Fitting a helical minibinder to the strands of NapD

A surface built from β-strands poses an awkward chemical problem. Greasy side chains lie beside charged and polar ones, and a partner has to cover the former without stranding the latter away from water. The surface here belonged to the chaperone NapD from Hahella, and the partner was a 76-residue minibinder. All structures and outcomes came from computation, and none was measured at the bench.

The target sequence was: MEQDEHIVSFLIQCAPQRVTFLSQQLHQPPTQEVTHSEHVGKIVVVMATTCRETVSNFLNDTPHLAGVYSVNLIYHHCERASELDRNMS

The starting binder was: SRREREKAFIFAKFIEQFMDEDINEDSIEEAARVLRENFDKEEIREVRKALRRLAEQSSDDEQARNLKRLESALEQ

Predicted complex (target, then binder):
């Protein structure tokens, strides 16, 4: 199964008092890294997935979480699985 | 890959900084230096495209201007 891997990062702007709770809530598969600053209502999420729909669902669903003001996609890198992996899957 | 996730994180942290505070020339030059250390020339072209897109999407004129300043600093 030859698939493209999507590596995406997002900036989430939110109420500062919600930052820690939201960061913990968002730190679940398929997110890879979640960081925040306690005094600033900003959360960085890095996600790696082979499912393009996971990226779009994050963009569509996350703004609806309580205290989220916006979600901006920052970086989207797409890379292919190894040519060797294609024949072994 | 782990390396590509690290690069995505590095870029995202600079965007976070540039949307949150007044940015001086030293900060722009530092960001450009770090991005060049972590992204090769072809990848820098993609970073510049992303900066242009983010500047176009920004509703804050100062933030858009600062993103364009970083984009221009990567021109080489």
């Amino acid at each position: 199964m030859e698939q493209d891997e999507h590596i995406v990062s997002f900036l989430i702007q939110c109420a500062p008092q919600r930052v820690t709770f939201l960061s913990q809530q968002l730190h679940q598969p398929p997110t890879q890294e979640v960081t925040h600053s306690e005094h600033v209502g900003k959360i960085v999420v890095v996600m790696a997935t082979t499912c393009r729909e996971t990226v779009s669902n994050f963009l569509n669903d996350t703004p609806h979480l309580a205290g989220v003001y916006s979600v901006n996609l920052i970086y989207h890198h797409c890379e292919r699985a190894s040519e060797l992996d294609r024949n072994m899957s | 890959s782990r390396r590509e996730r690290e690069k995505a994180f590095i870029f995202a942290k600079f965007i976070e900084q540039f949307m949150d505070e007044d940015i001086n020339e030293d900060s722009i030059e530092e960001a450009a230096r770090v991005l060049r250390e972590n992204f090769d020339k072809e990848e820098i072209r993609e970073v510049r495209k992303a900066l242009r897109r983010l500047a176009e999407q920004s509703s804050d004129d100062e933030q858009a201007r600062n993103l364009k300043r970083l984009e221009s600093a990567l021109e080489q």

The binder laid its first helix across the target's strands, with support from its third helix and a loop. Each variant made a single change to the baseline, meaning the highest-ranked design at that point.

Phe9Ala, in the binder's first helix, was predicted to weaken binding. The phenyl ring had rested against the target's Thr35 and Val46, whereas alanine made no lasting contact. A methyl group was probably too short to cover that patch.

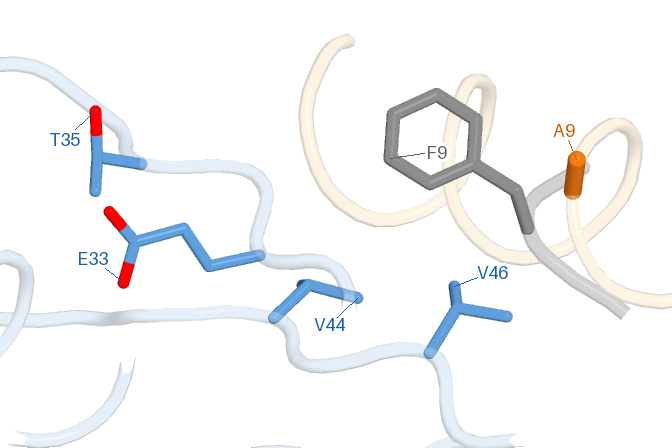
Phe9Ala beside the target's Glu33, Thr35, Val44 and Val46, with the old side chain in gray, the new one in orange and target residues in blue. These views use one predicted model apiece and draw its polar contacts as dashes; some don't hold up in repeat predictions, and the text doesn't count them.

Met19Asn, farther along that helix, came out far behind in the prediction. Methionine had lain against the target's Leu11, and with asparagine the complex could not be placed reliably. A short polar amide would be a poor partner for leucine, though without a trustworthy structure that remained a guess.

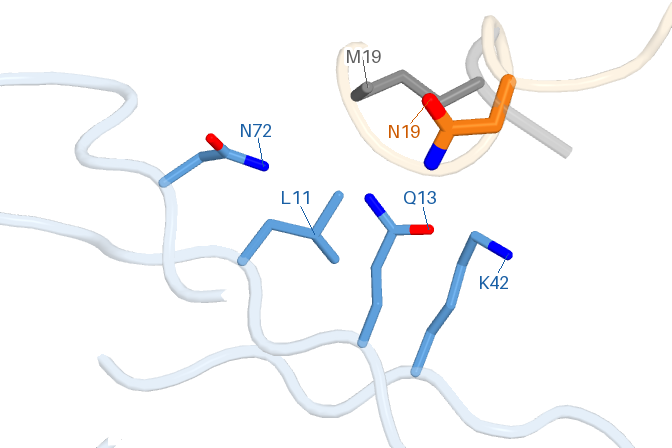
Met19Asn near the target's Leu11, Gln13, Lys42 and Asn72, with the variant laid onto the earlier design's pose.

Phe9Gln was expected to reduce affinity. Glutamine reached the target's Val46 and Glu33 but left Thr35. Its length preserved some contact, yet the amide apparently could not stand in for a broad nonpolar ring.

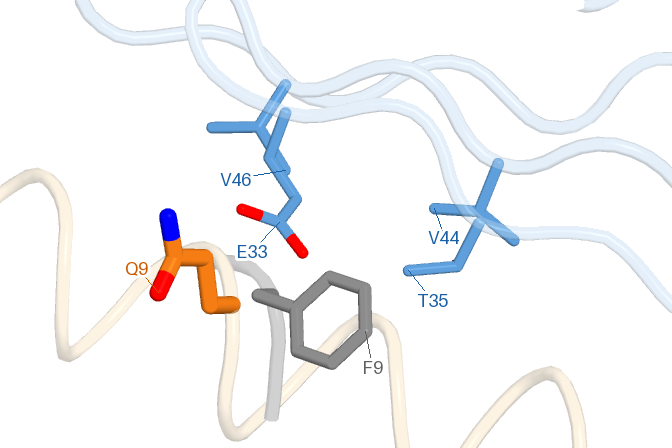
Phe9Gln with the target's Glu33, Thr35, Val44 and Val46.

Ala8His, also in the first helix, was inferior by the score. Alanine had sat against the target's Tyr75, and histidine touched Ile7, His76 and His77 as well. The wider reach brought no benefit, perhaps because a polar ring crowded a spot where the helix ran close to the strands.

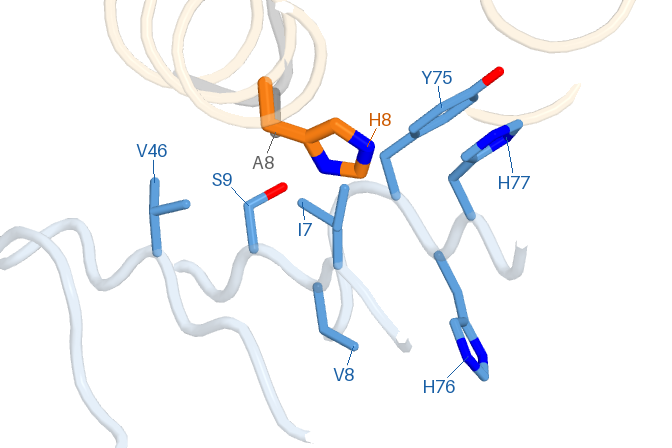
Ala8His among the target's Ile7, Ser9, Tyr75, His76 and His77.

Glu4Val, near the binder's amino terminus, was expected to hurt. Glutamate had touched the target's Ile7 and His77 while lying close to the like charge of Glu79. Valine kept those contacts and removed the charge, and the backbone of the binder's Ala8 gained a hydrogen bond to the target's Ser9. The contacts did not explain the setback, although valine's low helix propensity may have contributed.

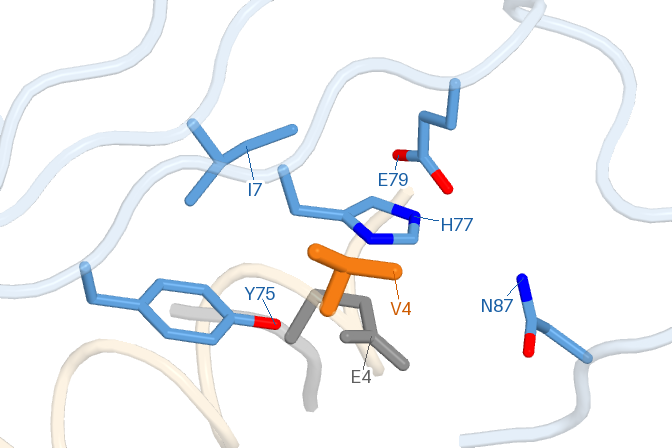
Glu4Val near the target's Ile7, Tyr75, His77 and Glu79.

Leu54Met, in the third helix, left predicted binding essentially unchanged. Leucine had met the target's Ile74, while methionine met Leu11 and Asn72. Elsewhere, the binder's Ala8 hydrogen-bonded to the target's Ser9, and its Ala12 and Asp20 reached the target's Ile74 and Val40, respectively. This looked like an even trade between similar nonpolar residues, and leucine stayed.

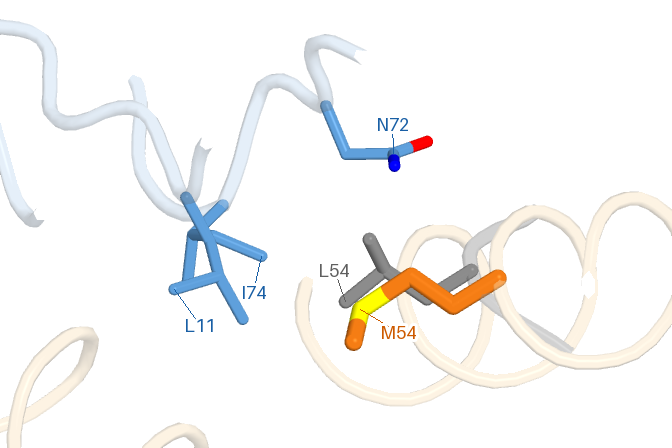
Leu54Met with the target's Leu11, Asn72 and Ile74, the old binder laid onto the new pose.

Glu4Tyr was predicted to strengthen binding and became the baseline. Tyrosine kept the contacts with the target's Ile7 and His77 without placing a negative charge beside Glu79. The binder's Ala8 and Glu16 gained hydrogen bonds to the target's Ser9 and Ser37, and Ala12 replaced Ile15 against the target's Ile74. Since valine had also removed the charge, the advantage probably owed something to the large aromatic surface.

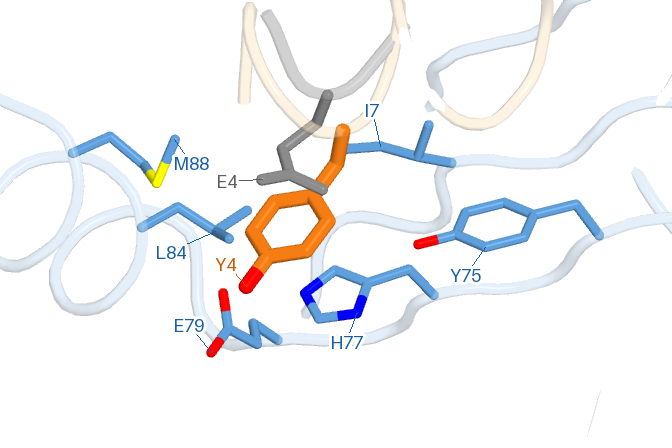
Glu4Tyr near the target's Ile7, Tyr75, His77 and Glu79.

With Arg53Leu, in the third helix, predicted affinity fell sharply. Arginine had hydrogen-bonded to the backbone of the target's Leu73, which leucine's side chain could not do, and leucine found no stable contact. The binder's Ala12 also left the target's Ile74, and its Glu16 lost both Leu11 and Ser37. The disturbance thus seemed to spread beyond the missing bond.

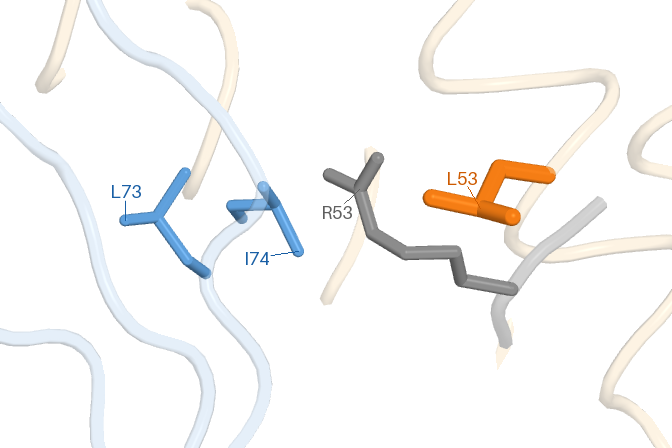
Arg53Leu beside the target's Leu73 and Ile74.

Lys13Met, in the first helix, was far inferior by the score. Lysine had only grazed the target's Thr35, Ser37 and Val44, yet the methionine variant yielded no dependable arrangement of the complex. Such light contacts did not account for the result. A charged group may have suited this partly polar margin better.

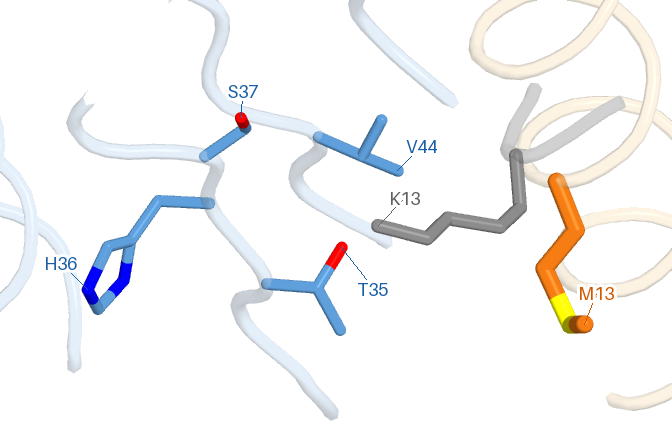
Lys13Met near the target's Thr35, His36, Ser37 and Val44.

Tyr4His was predicted to weaken binding greatly. Histidine stayed against the target's His77 and formed a hydrogen bond with it, but gave up Ile7. The binder's Phe9 also lost the target's Thr35, and its Glu16 lost Leu11 and Ser37. A smaller, more polar ring apparently could not span the site as tyrosine had, and the new bond did not compensate.

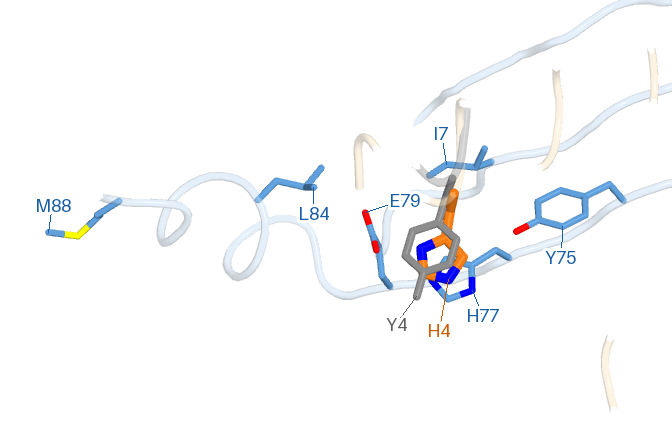
Tyr4His near the target's Ile7, Tyr75, His77 and Glu79.

Glu46Gln, in the third helix, came out ahead in the prediction and was carried forward. Glutamate had made no persistent contact, whereas glutamine hydrogen-bonded to the backbone of the target's His76. An amide can donate a hydrogen bond where a carboxylate cannot, which plausibly explained the gain. Meanwhile the binder's Arg53 lost its bond to the target's Leu73, so that bond was not indispensable in itself.

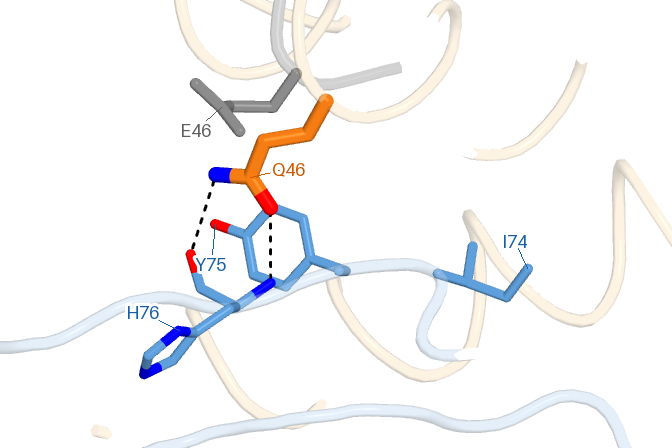
Glu46Gln beside the target's Ile74, Tyr75 and His76.

Ala50Phe, one turn along the same helix, was expected to reduce affinity severely. Alanine had sat against the target's Ile74, and phenylalanine added Leu73. The binder's Phe11, Glu16 and Met19 gained contacts too, but its Tyr4, Lys7 and Leu54 parted from the target's Ile7, Tyr75 and Asn72, respectively. The ring probably acted as a wedge, shifting the binder on the strands.

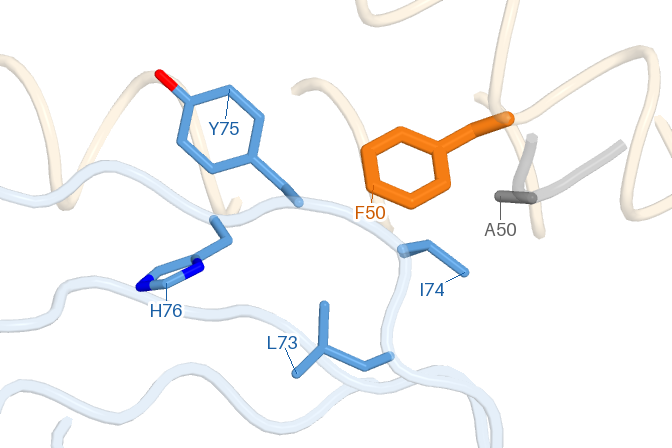
Ala50Phe with the target's Leu73, Ile74, Tyr75 and His76.

Met19Tyr fell far behind the baseline in the prediction. In this baseline methionine lay along the target's Lys42, and tyrosine touched both Lys42 and Leu11, so the contacts offered no clear explanation. Taken with the asparagine variant, the result suggested a preference for a flexible, nonpolar chain.

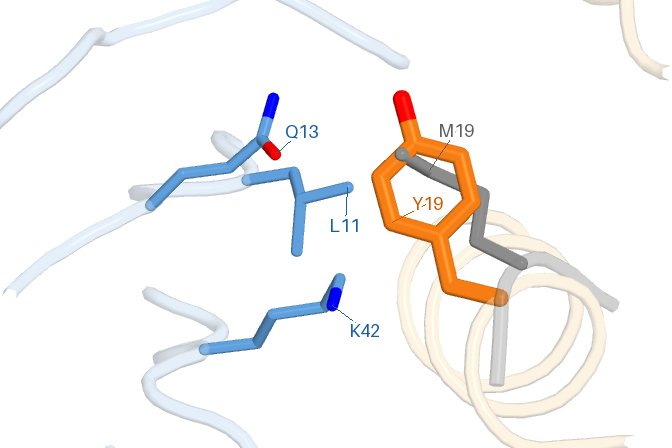
Met19Tyr near the target's Leu11, Gln13 and Lys42.

Phe9Ile was expected to hurt binding. The ring by then covered the target's Glu33, Thr35, Val44 and Val46, and isoleucine kept only Glu33 and Val46, although the binder's Asp20 picked up the target's Val40. Being hydrophobic was apparently insufficient without the ring's breadth.

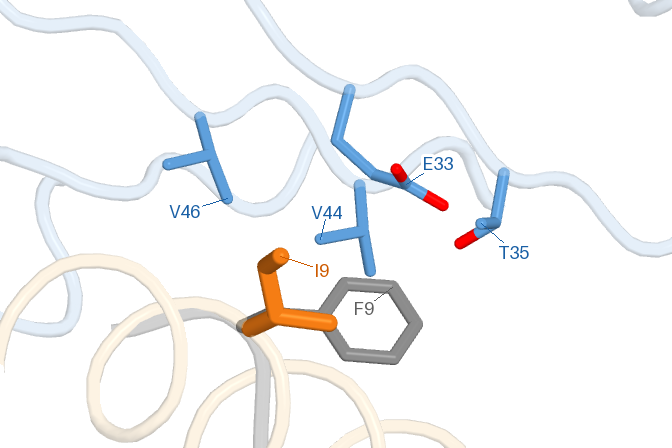
Phe9Ile with the target's Glu33, Thr35, Val44 and Val46.

Phe11Ala, in the first helix, was expected to enhance affinity, and it joined the baseline. Alanine touched the target's Tyr75 just as phenylalanine had. The binder's loop residue Phe39 now reached Tyr75 as well, and its Asp20 met the target's Val40. Removing the ring may have let the neighboring parts of the binder settle around the tyrosine.

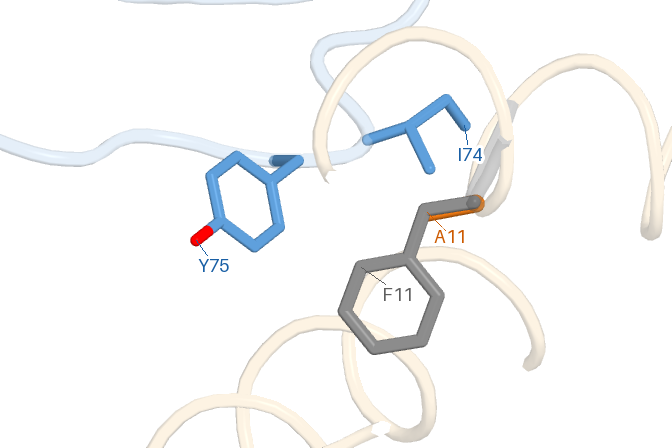
Phe11Ala beside the target's Ile74 and Tyr75.

Phe9Lys came out about level in the prediction, so phenylalanine stayed. Like glutamine and isoleucine, lysine touched the target's Glu33 and Val46 without covering Thr35 or Val44, but it also formed a salt bridge with Glu33. The binder's Lys13 moved onto the target's Val44. The charge pair, perhaps helped by that neighbor, seemed to offset the loss of the ring.

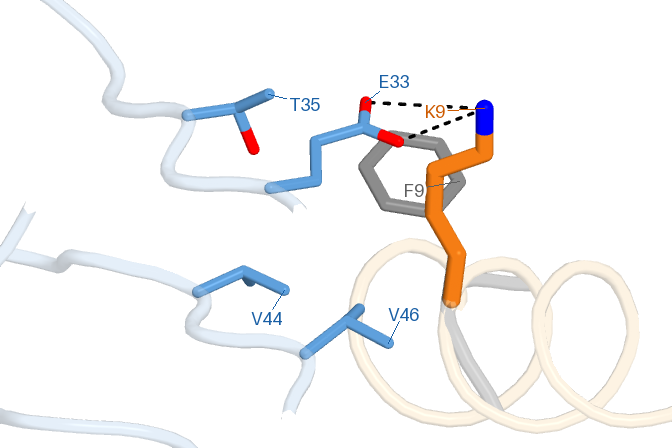
Phe9Lys with the target's Glu33, Thr35, Val44 and Val46.

The best design overall combined Glu4Tyr, Phe11Ala and Glu46Gln. It was far superior to the start by the score, and its interface was predicted with confidence.

Its sequence was: SRRYREKAFIAAKFIEQFMDEDINEDSIEEAARVLRENFDKEEIRQVRKALRRLAEQSSDDEQARNLKRLESALEQ

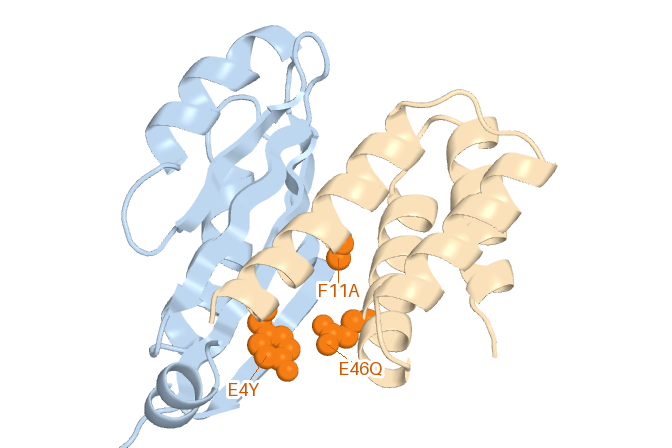
The whole final complex, with the target in pale blue, the binder in pale orange and the side chains that differ from the start as orange spheres.

Taken together, the predictions favored large side chains where the target offered a broad patch to cover. Binder position 4 did best with tyrosine across the target's Ile7 and His77. Position 9 called for phenylalanine over the target's Glu33, Thr35, Val44 and Val46, or equally a lysine paired with Glu33. Around the target's Ile74 and Tyr75 the preference was for small residues, with alanine favored over the bulkier alternative at binder positions 8, 11 and 50.

Toward the margins, the predictions favored a neutral hydrogen-bond donor at binder position 46, facing the backbone of the target's His76, along with methionine at 19 and either leucine or methionine at 54. The binder's Glu16 and Asp20 made polar links to the target's Ser37 and Lys42, though neither was varied. The changes to avoid, by these predictions, were nonpolar replacements for the binder's Lys13 and Arg53, valine or histidine at 4, asparagine or tyrosine at 19, smaller uncharged residues at 9, and added bulk where the helices already lay close to the strands.